The target was a single-strand binding protein family protein from Sharpea.

Target sequence: MSSFVFIEGEVATMPDFEVLHSIHDDALMHIRVRRPFDDVPGRREYDLIPVTMWNGIGCEIRDRFEIGDRIKITGRLLNIEKQPLYEHYHVMIVRAHEYEKLE

Starting nanobody (VHH), numbered sequentially along the chain: QVQLQESGGGLEQPGGSLRLSCATSGVISDTYRFGWYRQAPGKQRELVATFFISGLTIYADFVEGRFTISRDNAKNTVYLQMNGLRPEDTAVYYCHAKDVTTRKRSELDYWGQGTQVTVSS

A model of the two together, with the target as the first chain:
């Protein structure tokens, strides 16, 4: 059983290899995704989606992308356990399996 | 360049609370990841908590729900609220900032001078 996620957006941060060190060989980046509708005046027009990936994929993205480049991510949802502010629900992030640079 | 200055450390009893503050100055933007690290004598510096630009927070396992990282953008200050203090929390606590938009890892990390937290046994 698995989840299935597609994301298309822009690179907002480069892969960071240091924060998820306890999980081994993981990198974390963010993708800016434009919201299709402005449903609340004054709200941010985009989402910053945290995306984790295997270190090898992270290195490829680091080497091939710059901030603002368009990217497509294919992956699944991953929960982050040990988040004490969320004891009544889990924080979900995207685990990337594949990426594509878009032009 | 980023400058970080911690405050709020001190001596506390087990079960007590402290609030650490980190004033940030210099080039301050939404491209920085902020965090708190600690280092006890004879041990390696270790992550306590970090705050990403997305609002995502990550805490070390040993925090066990006792600490909360937060940011006041109007004051350019990052906080660590520490509750349920234990003697093993005794360490120097460092504020940390990292520019997450560049490929040059060694030029990205900024550290404060540290603030001592001591929890009596």
């Amino acid at each position: 059983m698995s989840s299935f996620v597609f994301i298309e957006g822009e690179v907002a941060t480069m892969p960071d290899f240091e924060v998820l060190h306890s999980i081994h060989d993981d990198a974390l980046m963010h993708i800016r995704v434009r919201r299709p509708f402005d449903d609340v005046p004054g709200r941010r027009e985009y989402d910053l989606i945290p995306v984790t990936m295997w270190n090898g994929i992270g290195c490829e993205i680091r080497d091939r992308f710059e901030i603002g480049d368009r990217i497509k991510i294919t992956g699944r949802l991953l929960n982050i356990e040990k988040q004490p502010l969320y004891e009544h629900y889990h924080v979900m992030i995207v685990r990337a399996h594949e990426y594509e640079k878009l032009e | 360049q980023v400058q970080l200055q911690e405050s709020g450390g001190g001596l506390e009893q087990p079960g007590g609370s402290l609030r650490l503050s980190c004033a940030t100055s210099g080039v301050i933007s939404d491209t920085y990841r902020f965090g708190w690290y600690r280092q006890a004598p004879g041990k390696q510096r270790e992550l306590v908590a970090t705050f990403f630009i997305s609002g995502l927070t990550i805490y070390a396992d040993f925090v066990e729900g006792r600490f909360t990282i937060s940011r006041d953008n109007a004051k350019n200050t990052v906080y660590l609220q520490m509750n349920g203090l234990r003697p093993e929390d005794t360490a120097v606590y460092y504020c940390h900032a990292k520019d997450v938009t560049t490929r040059k890892r060694s030029e990205l990390d900024y550290w404060g001078q540290g603030t001592q937290v001591t929890v009596s046994s």

All structures and outcomes described here came from computational prediction, and none was measured in an experiment.

## Mutant 1: F52Y

F52Y, in CDR2, was predicted to leave binding about the same. Like the original phenylalanine, Tyr52 lay against target Val19, Leu28 and His30. It added a hydrogen bond to target Asp16 and the pose shifted, but with no net advantage the edit was dropped.

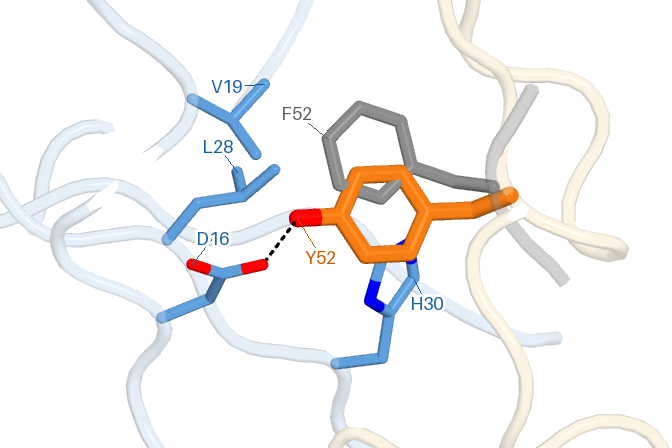
F52Y, with the old side chain in gray, the new one in orange, and target Asp16, Val19, Leu28 and His30 in blue. Each close-up shows one of several predicted models, with close polar atoms joined by dashes; a bond that most other predictions lack is treated as absent in the text.

## Mutant 2: R33I/I53S/S54D/L56N

Together, R33I/I53S/S54D/L56N were predicted to diminish binding greatly and were discarded. In the parent, CDR1 Arg33 formed a salt bridge with target Asp16. In CDR2, Ser54 hydrogen-bonded to target His30, while Ile53 and Leu56 covered target Thr13, Leu48, Pro50 and Ile93. The mutant could not be placed reliably, and no single edit could be blamed.

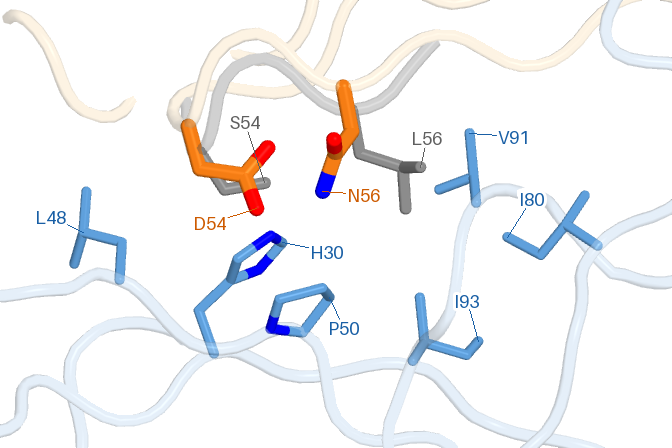
L56N and S54D, overlaid on the parent's pose, near target His30, Leu48, Pro50 and Ile93.

## Mutant 3: S54F

S54F sharply diminished predicted binding and was rejected. The binder's small Ser54 had fitted against target His30 and Leu48, whereas the mutant had no dependable pose. Phenylalanine cannot make serine's hydrogen bond and was probably too bulky here.

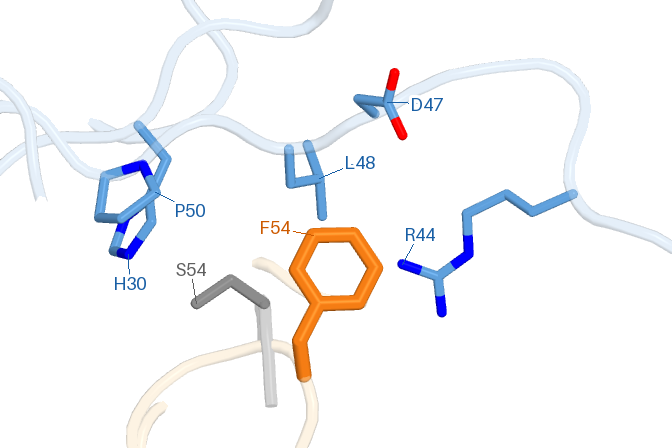
S54F beside target His30, Leu48 and Pro50.

## Mutant 4: R33L/Y59I/T102A/R105H

The combination R33L/Y59I/T102A/R105H was predicted to diminish binding severely, so the parent stayed. Binder Arg33 had paired with target Asp16, and CDR2 Tyr59 had rested on target Pro84, while CDR3 Thr102 and Arg105 made little or no contact. Losing the salt bridge was a plausible cause, but the mutant's uncertain pose could not confirm it.

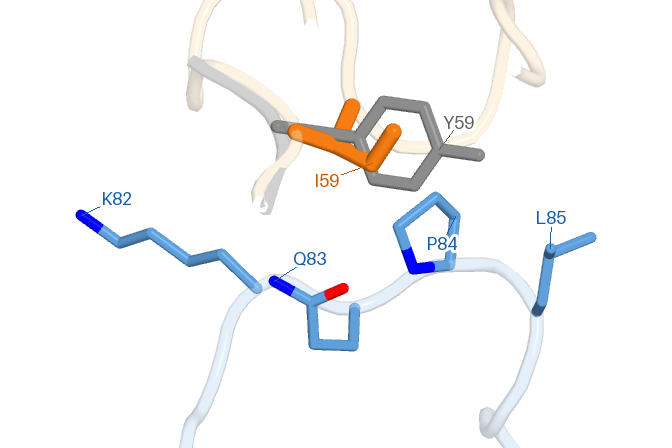
Y59I, overlaid on the parent's pose, near target Lys82, Gln83 and Pro84.

## Mutant 5: R103I

Predicted binding was essentially unchanged by R103I, which was not kept. Arg103 in CDR3 had hydrogen-bonded to the backbone of target Phe65, while isoleucine, in a shifted pose, made no lasting contact. The arginine apparently contributed little.

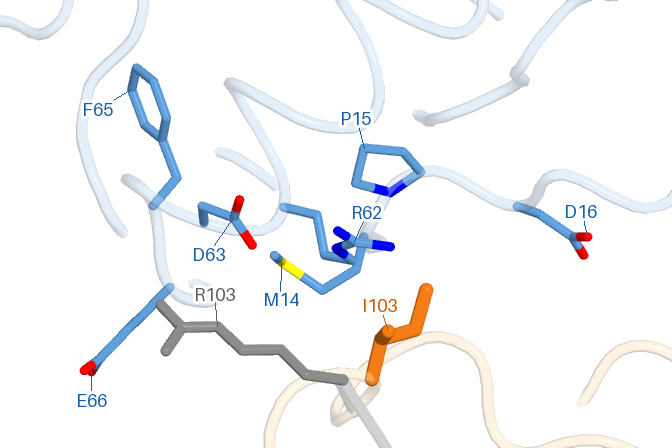
R103I near target Met14, Arg62, Phe65 and Glu66.

## Mutant 6: R33F

R33F was predicted to diminish binding and was set aside. Binder Arg33 had both paired with target Asp16 and leaned on target Val19, and the mutant's placement was uncertain. An aromatic ring can offer nonpolar contact, but it probably could not make up for the missing charge.

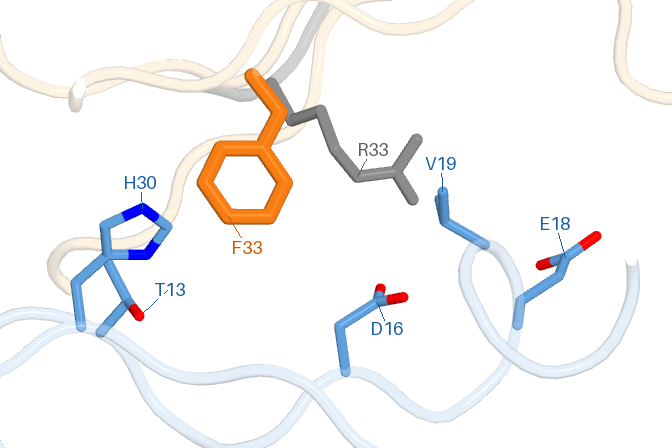
R33F near target Asp16, Glu18 and Val19.

## Mutant 7: S54T

With S54T, predicted binding diminished, so the binder kept Ser54. Threonine retains a hydroxyl that could bond to target His30, yet no reliable pose emerged. Taken with S54F, this suggested a space too tight for even an extra methyl group.

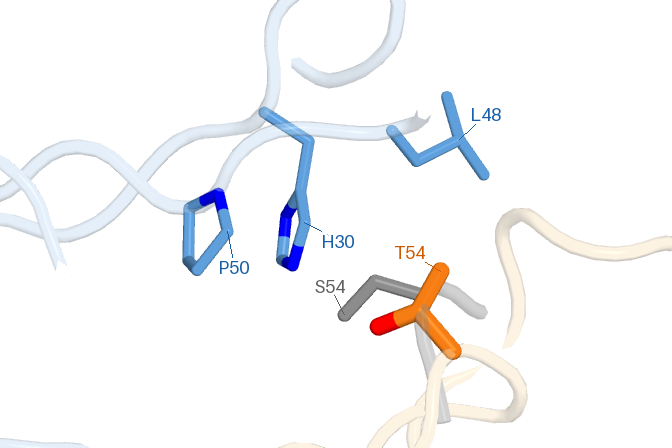
S54T beside target His30, Leu48 and Pro50.

## Mutant 8: T50H

T50H, in CDR2, was predicted to boost binding, and this mutant became the parent. Thr50 had only grazed target Val19, and histidine grazed both Glu18 and Val19. As the pose shifted, binder Ile53 gained contact with target His30, and binder Ile58 lost its contact with target Val19. The histidine's own contacts did not explain the gain, which may have come from this repositioning.

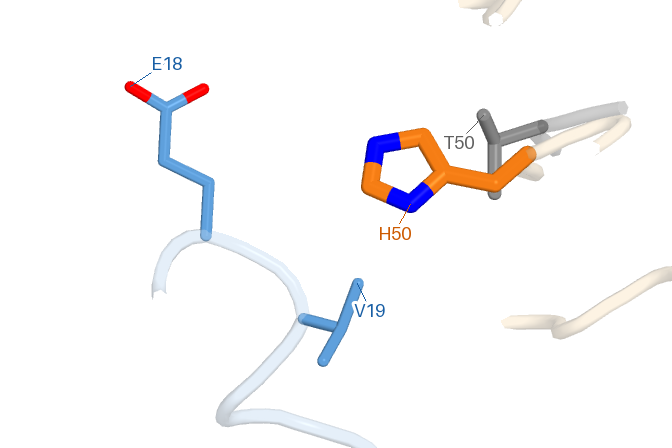
T50H beside target Glu18 and Val19.

## Mutant 9: H50Y/Y59W/V100A/T101V

H50Y/Y59W/V100A/T101V diminished predicted binding and was not carried forward. In an altered pose, binder Tyr50 settled against target Val19, and binder Trp59 made a backbone hydrogen bond to target Gln83. In CDR3, Ala100 only brushed target Thr13, which valine had covered, and position 101 remained marginal. The lost packing may have outweighed the new contacts, although the edits were not tested separately.

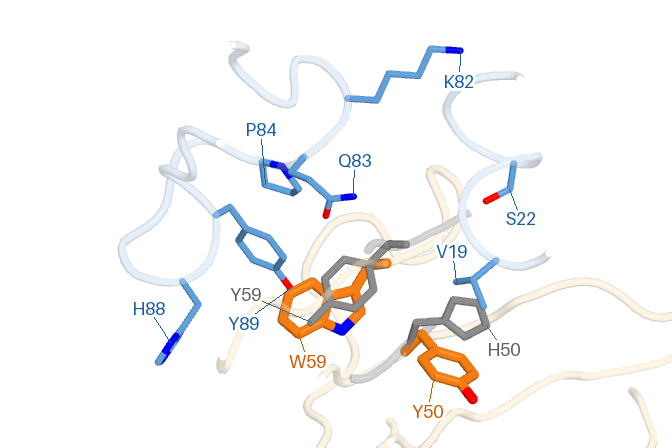
Y59W and H50Y near target Val19, Lys82, Gln83 and Pro84.

## Mutant 10: K98I

The CDR3 edit K98I was predicted to diminish binding, and lysine was retained. In this parent Lys98 lay just within reach of target Glu18, whereas isoleucine found no stable partner. Opposite charges attract beyond direct contact, which could explain why so light a touch mattered.

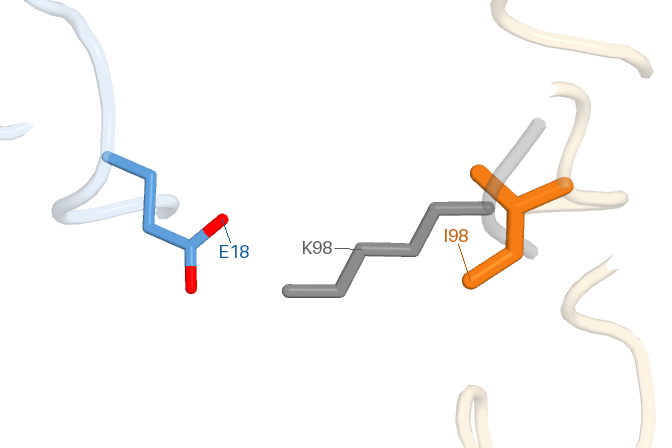
K98I near target Glu18.

## Mutant 11: Y59I

Y59I made no appreciable difference to predicted binding and was left out. Binder Tyr59 had skimmed target Ser22 and Lys82, while isoleucine rested on target Pro84. This tolerance pointed further toward R33L as the cause of the loss in mutant 4, although the parents differed.

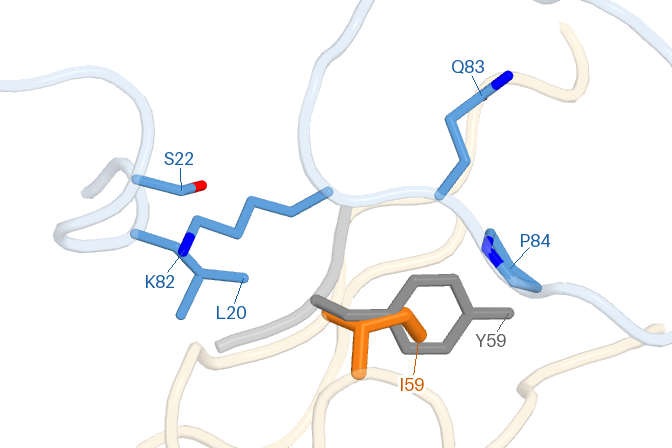
Y59I near target Ser22, Lys82 and Pro84.

## Mutant 12: R103K

R103K boosted predicted binding and was carried forward. In the parent, binder Arg103 made only glancing contact with target Met14 and Glu66. Lysine lay against target Met14 and Arg62, hydrogen-bonded to the backbones of target Arg62 and Phe65, and formed a salt bridge with target Glu66. Its compact ammonium group probably fitted among these oxygens better than arginine's broad guanidinium, and the isoleucine tried earlier could make none of these bonds. The gain came despite binder Asp109 approaching the like-charged target Glu18.

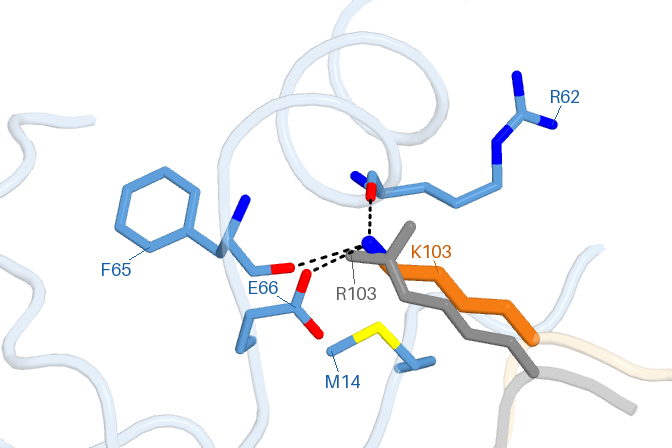
R103K among target Met14, Arg62, Phe65 and Glu66.

## Mutant 13: F52L/S54D/T101I/T102N

Binding was predicted to diminish greatly with F52L/S54D/T101I/T102N, and the set was discarded. Binder Phe52 and Ser54 had both contacted target His30, while binder Thr101 met target Ile67 and binder Thr102 scarcely reached target Met14. No trustworthy pose remained. The earlier results at position 54 made S54D a suspect, but it was not isolated.

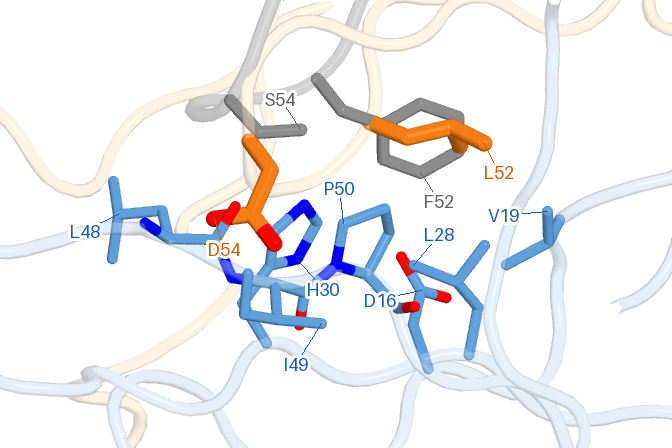
F52L and S54D, overlaid on the parent's pose, near target Val19, Leu28, His30 and Leu48.

## Mutant 14: F52L

On its own, F52L was predicted to diminish binding, so the binder kept Phe52. Leucine still touched target Val19, Leu28 and His30, but CDR3 lost three interactions: the Lys98 salt bridge to target Glu18, the Val100 backbone hydrogen bond to target Met14, and Thr101 packing against target Ile67. Since tyrosine had been tolerated, an aromatic ring here may help seat the rest of the binder.

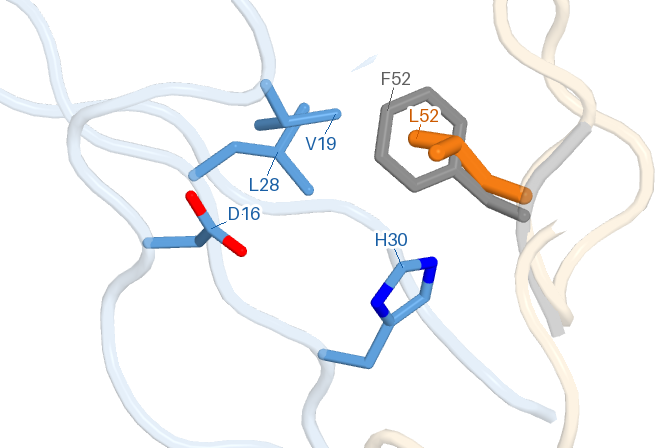
F52L against target Val19, Leu28 and His30.

## Mutant 15: R33V

R33V strongly diminished predicted binding and was rejected. It removed the binder's Arg33 salt bridge to target Asp16 and left the pose unresolved. Every mutant with a nonpolar residue here had fared worse than its parent, consistent with a need for a long, positively charged side chain.

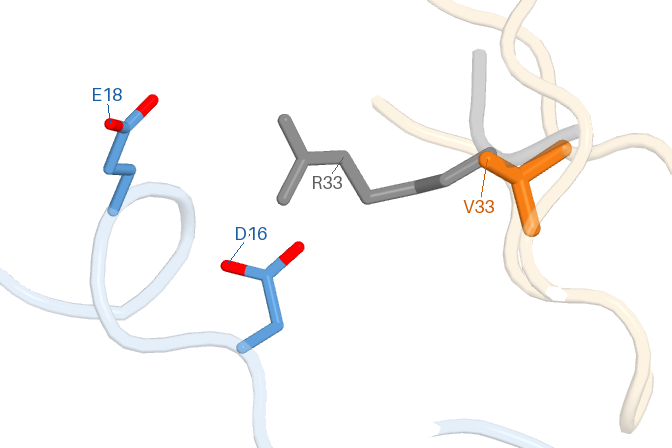
R33V near target Asp16 and Glu18.

## Mutant 16: S29Y/I53V/D99N/L108N

S29Y/I53V/D99N/L108N was predicted to boost binding, and all four edits entered the parent. Binder Val53 kept isoleucine's contacts with target Thr13 and His30 but gave up target Leu48. Position 29 in CDR1 and positions 99 and 108 in CDR3 had no persistent target contact before or after. Binder Asp109 no longer lay close to target Glu18, so reduced repulsion may have helped, but no single edit could be credited.

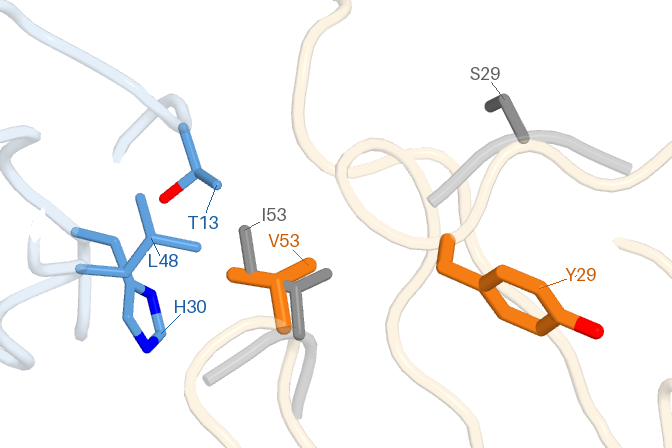
I53V and S29Y, with target Thr13, His30 and Leu48.

## Mutant 17: V53A

Predicted binding diminished greatly with V53A, and valine was retained. Binder Val53 had pressed against target Thr13 and His30, whereas alanine only brushed target His30 and Leu48. Binder Leu56 also lost contact with target Pro50, and binder Lys98 lost a salt bridge to target Asp16. Alanine was probably too small to support the interface as valine or isoleucine did.

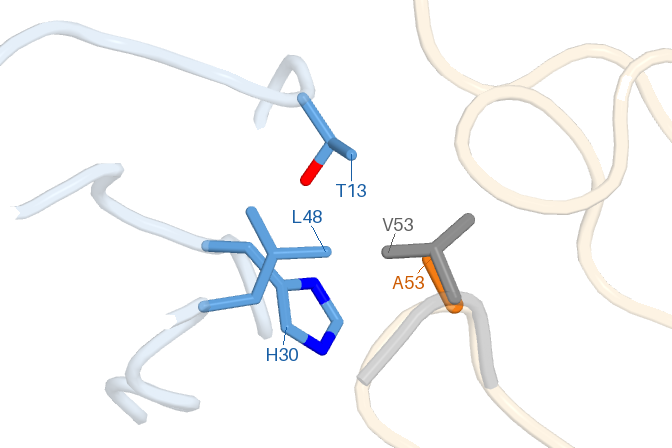
V53A beside target Thr13, His30 and Leu48.

## The final design

Mutant 16 was the best design overall. It carried S29Y/T50H/I53V/D99N/R103K/L108N and was predicted to bind far better than the starting nanobody.

Final sequence: QVQLQESGGGLEQPGGSLRLSCATSGVIYDTYRFGWYRQAPGKQRELVAHFFVSGLTIYADFVEGRFTISRDNAKNTVYLQMNGLRPEDTAVYYCHAKNVTTKKRSENDYWGQGTQVTVSS

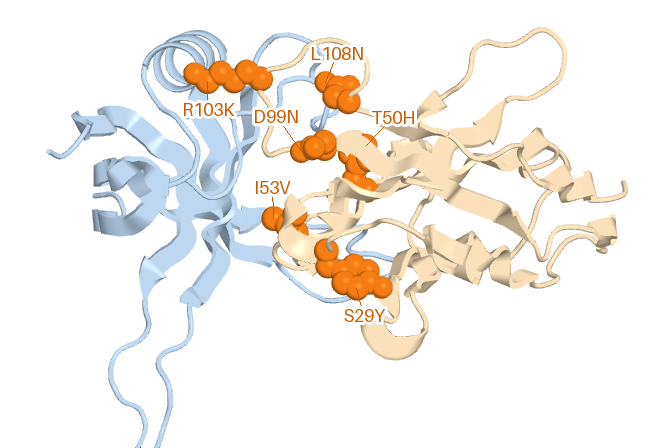
The final complex, with the target in pale blue, the binder in pale orange and the side chains changed from the start as orange spheres.

The predictions favored a closely fitted CDR2. This meant an aromatic ring at binder position 52 against target Val19, Leu28 and His30, a branched aliphatic residue at 53 against target Thr13 and His30, and a small serine at 54 bonding to that same histidine. Histidine was preferred to threonine at binder position 50. Binder Leu56, never edited alone, covered target Pro50, Val91 and Ile93.

Around this core, the predictions favored positive binder side chains facing the target's acids: Arg33 toward Asp16, Lys98 toward Asp16 and Glu18, and lysine in preference to arginine at 103 toward Glu66 and the nearby backbone. The changes to avoid in the binder were nonpolar replacements at 33 or 98, loss of the ring at 52, truncation to alanine at 53, and added bulk at 54.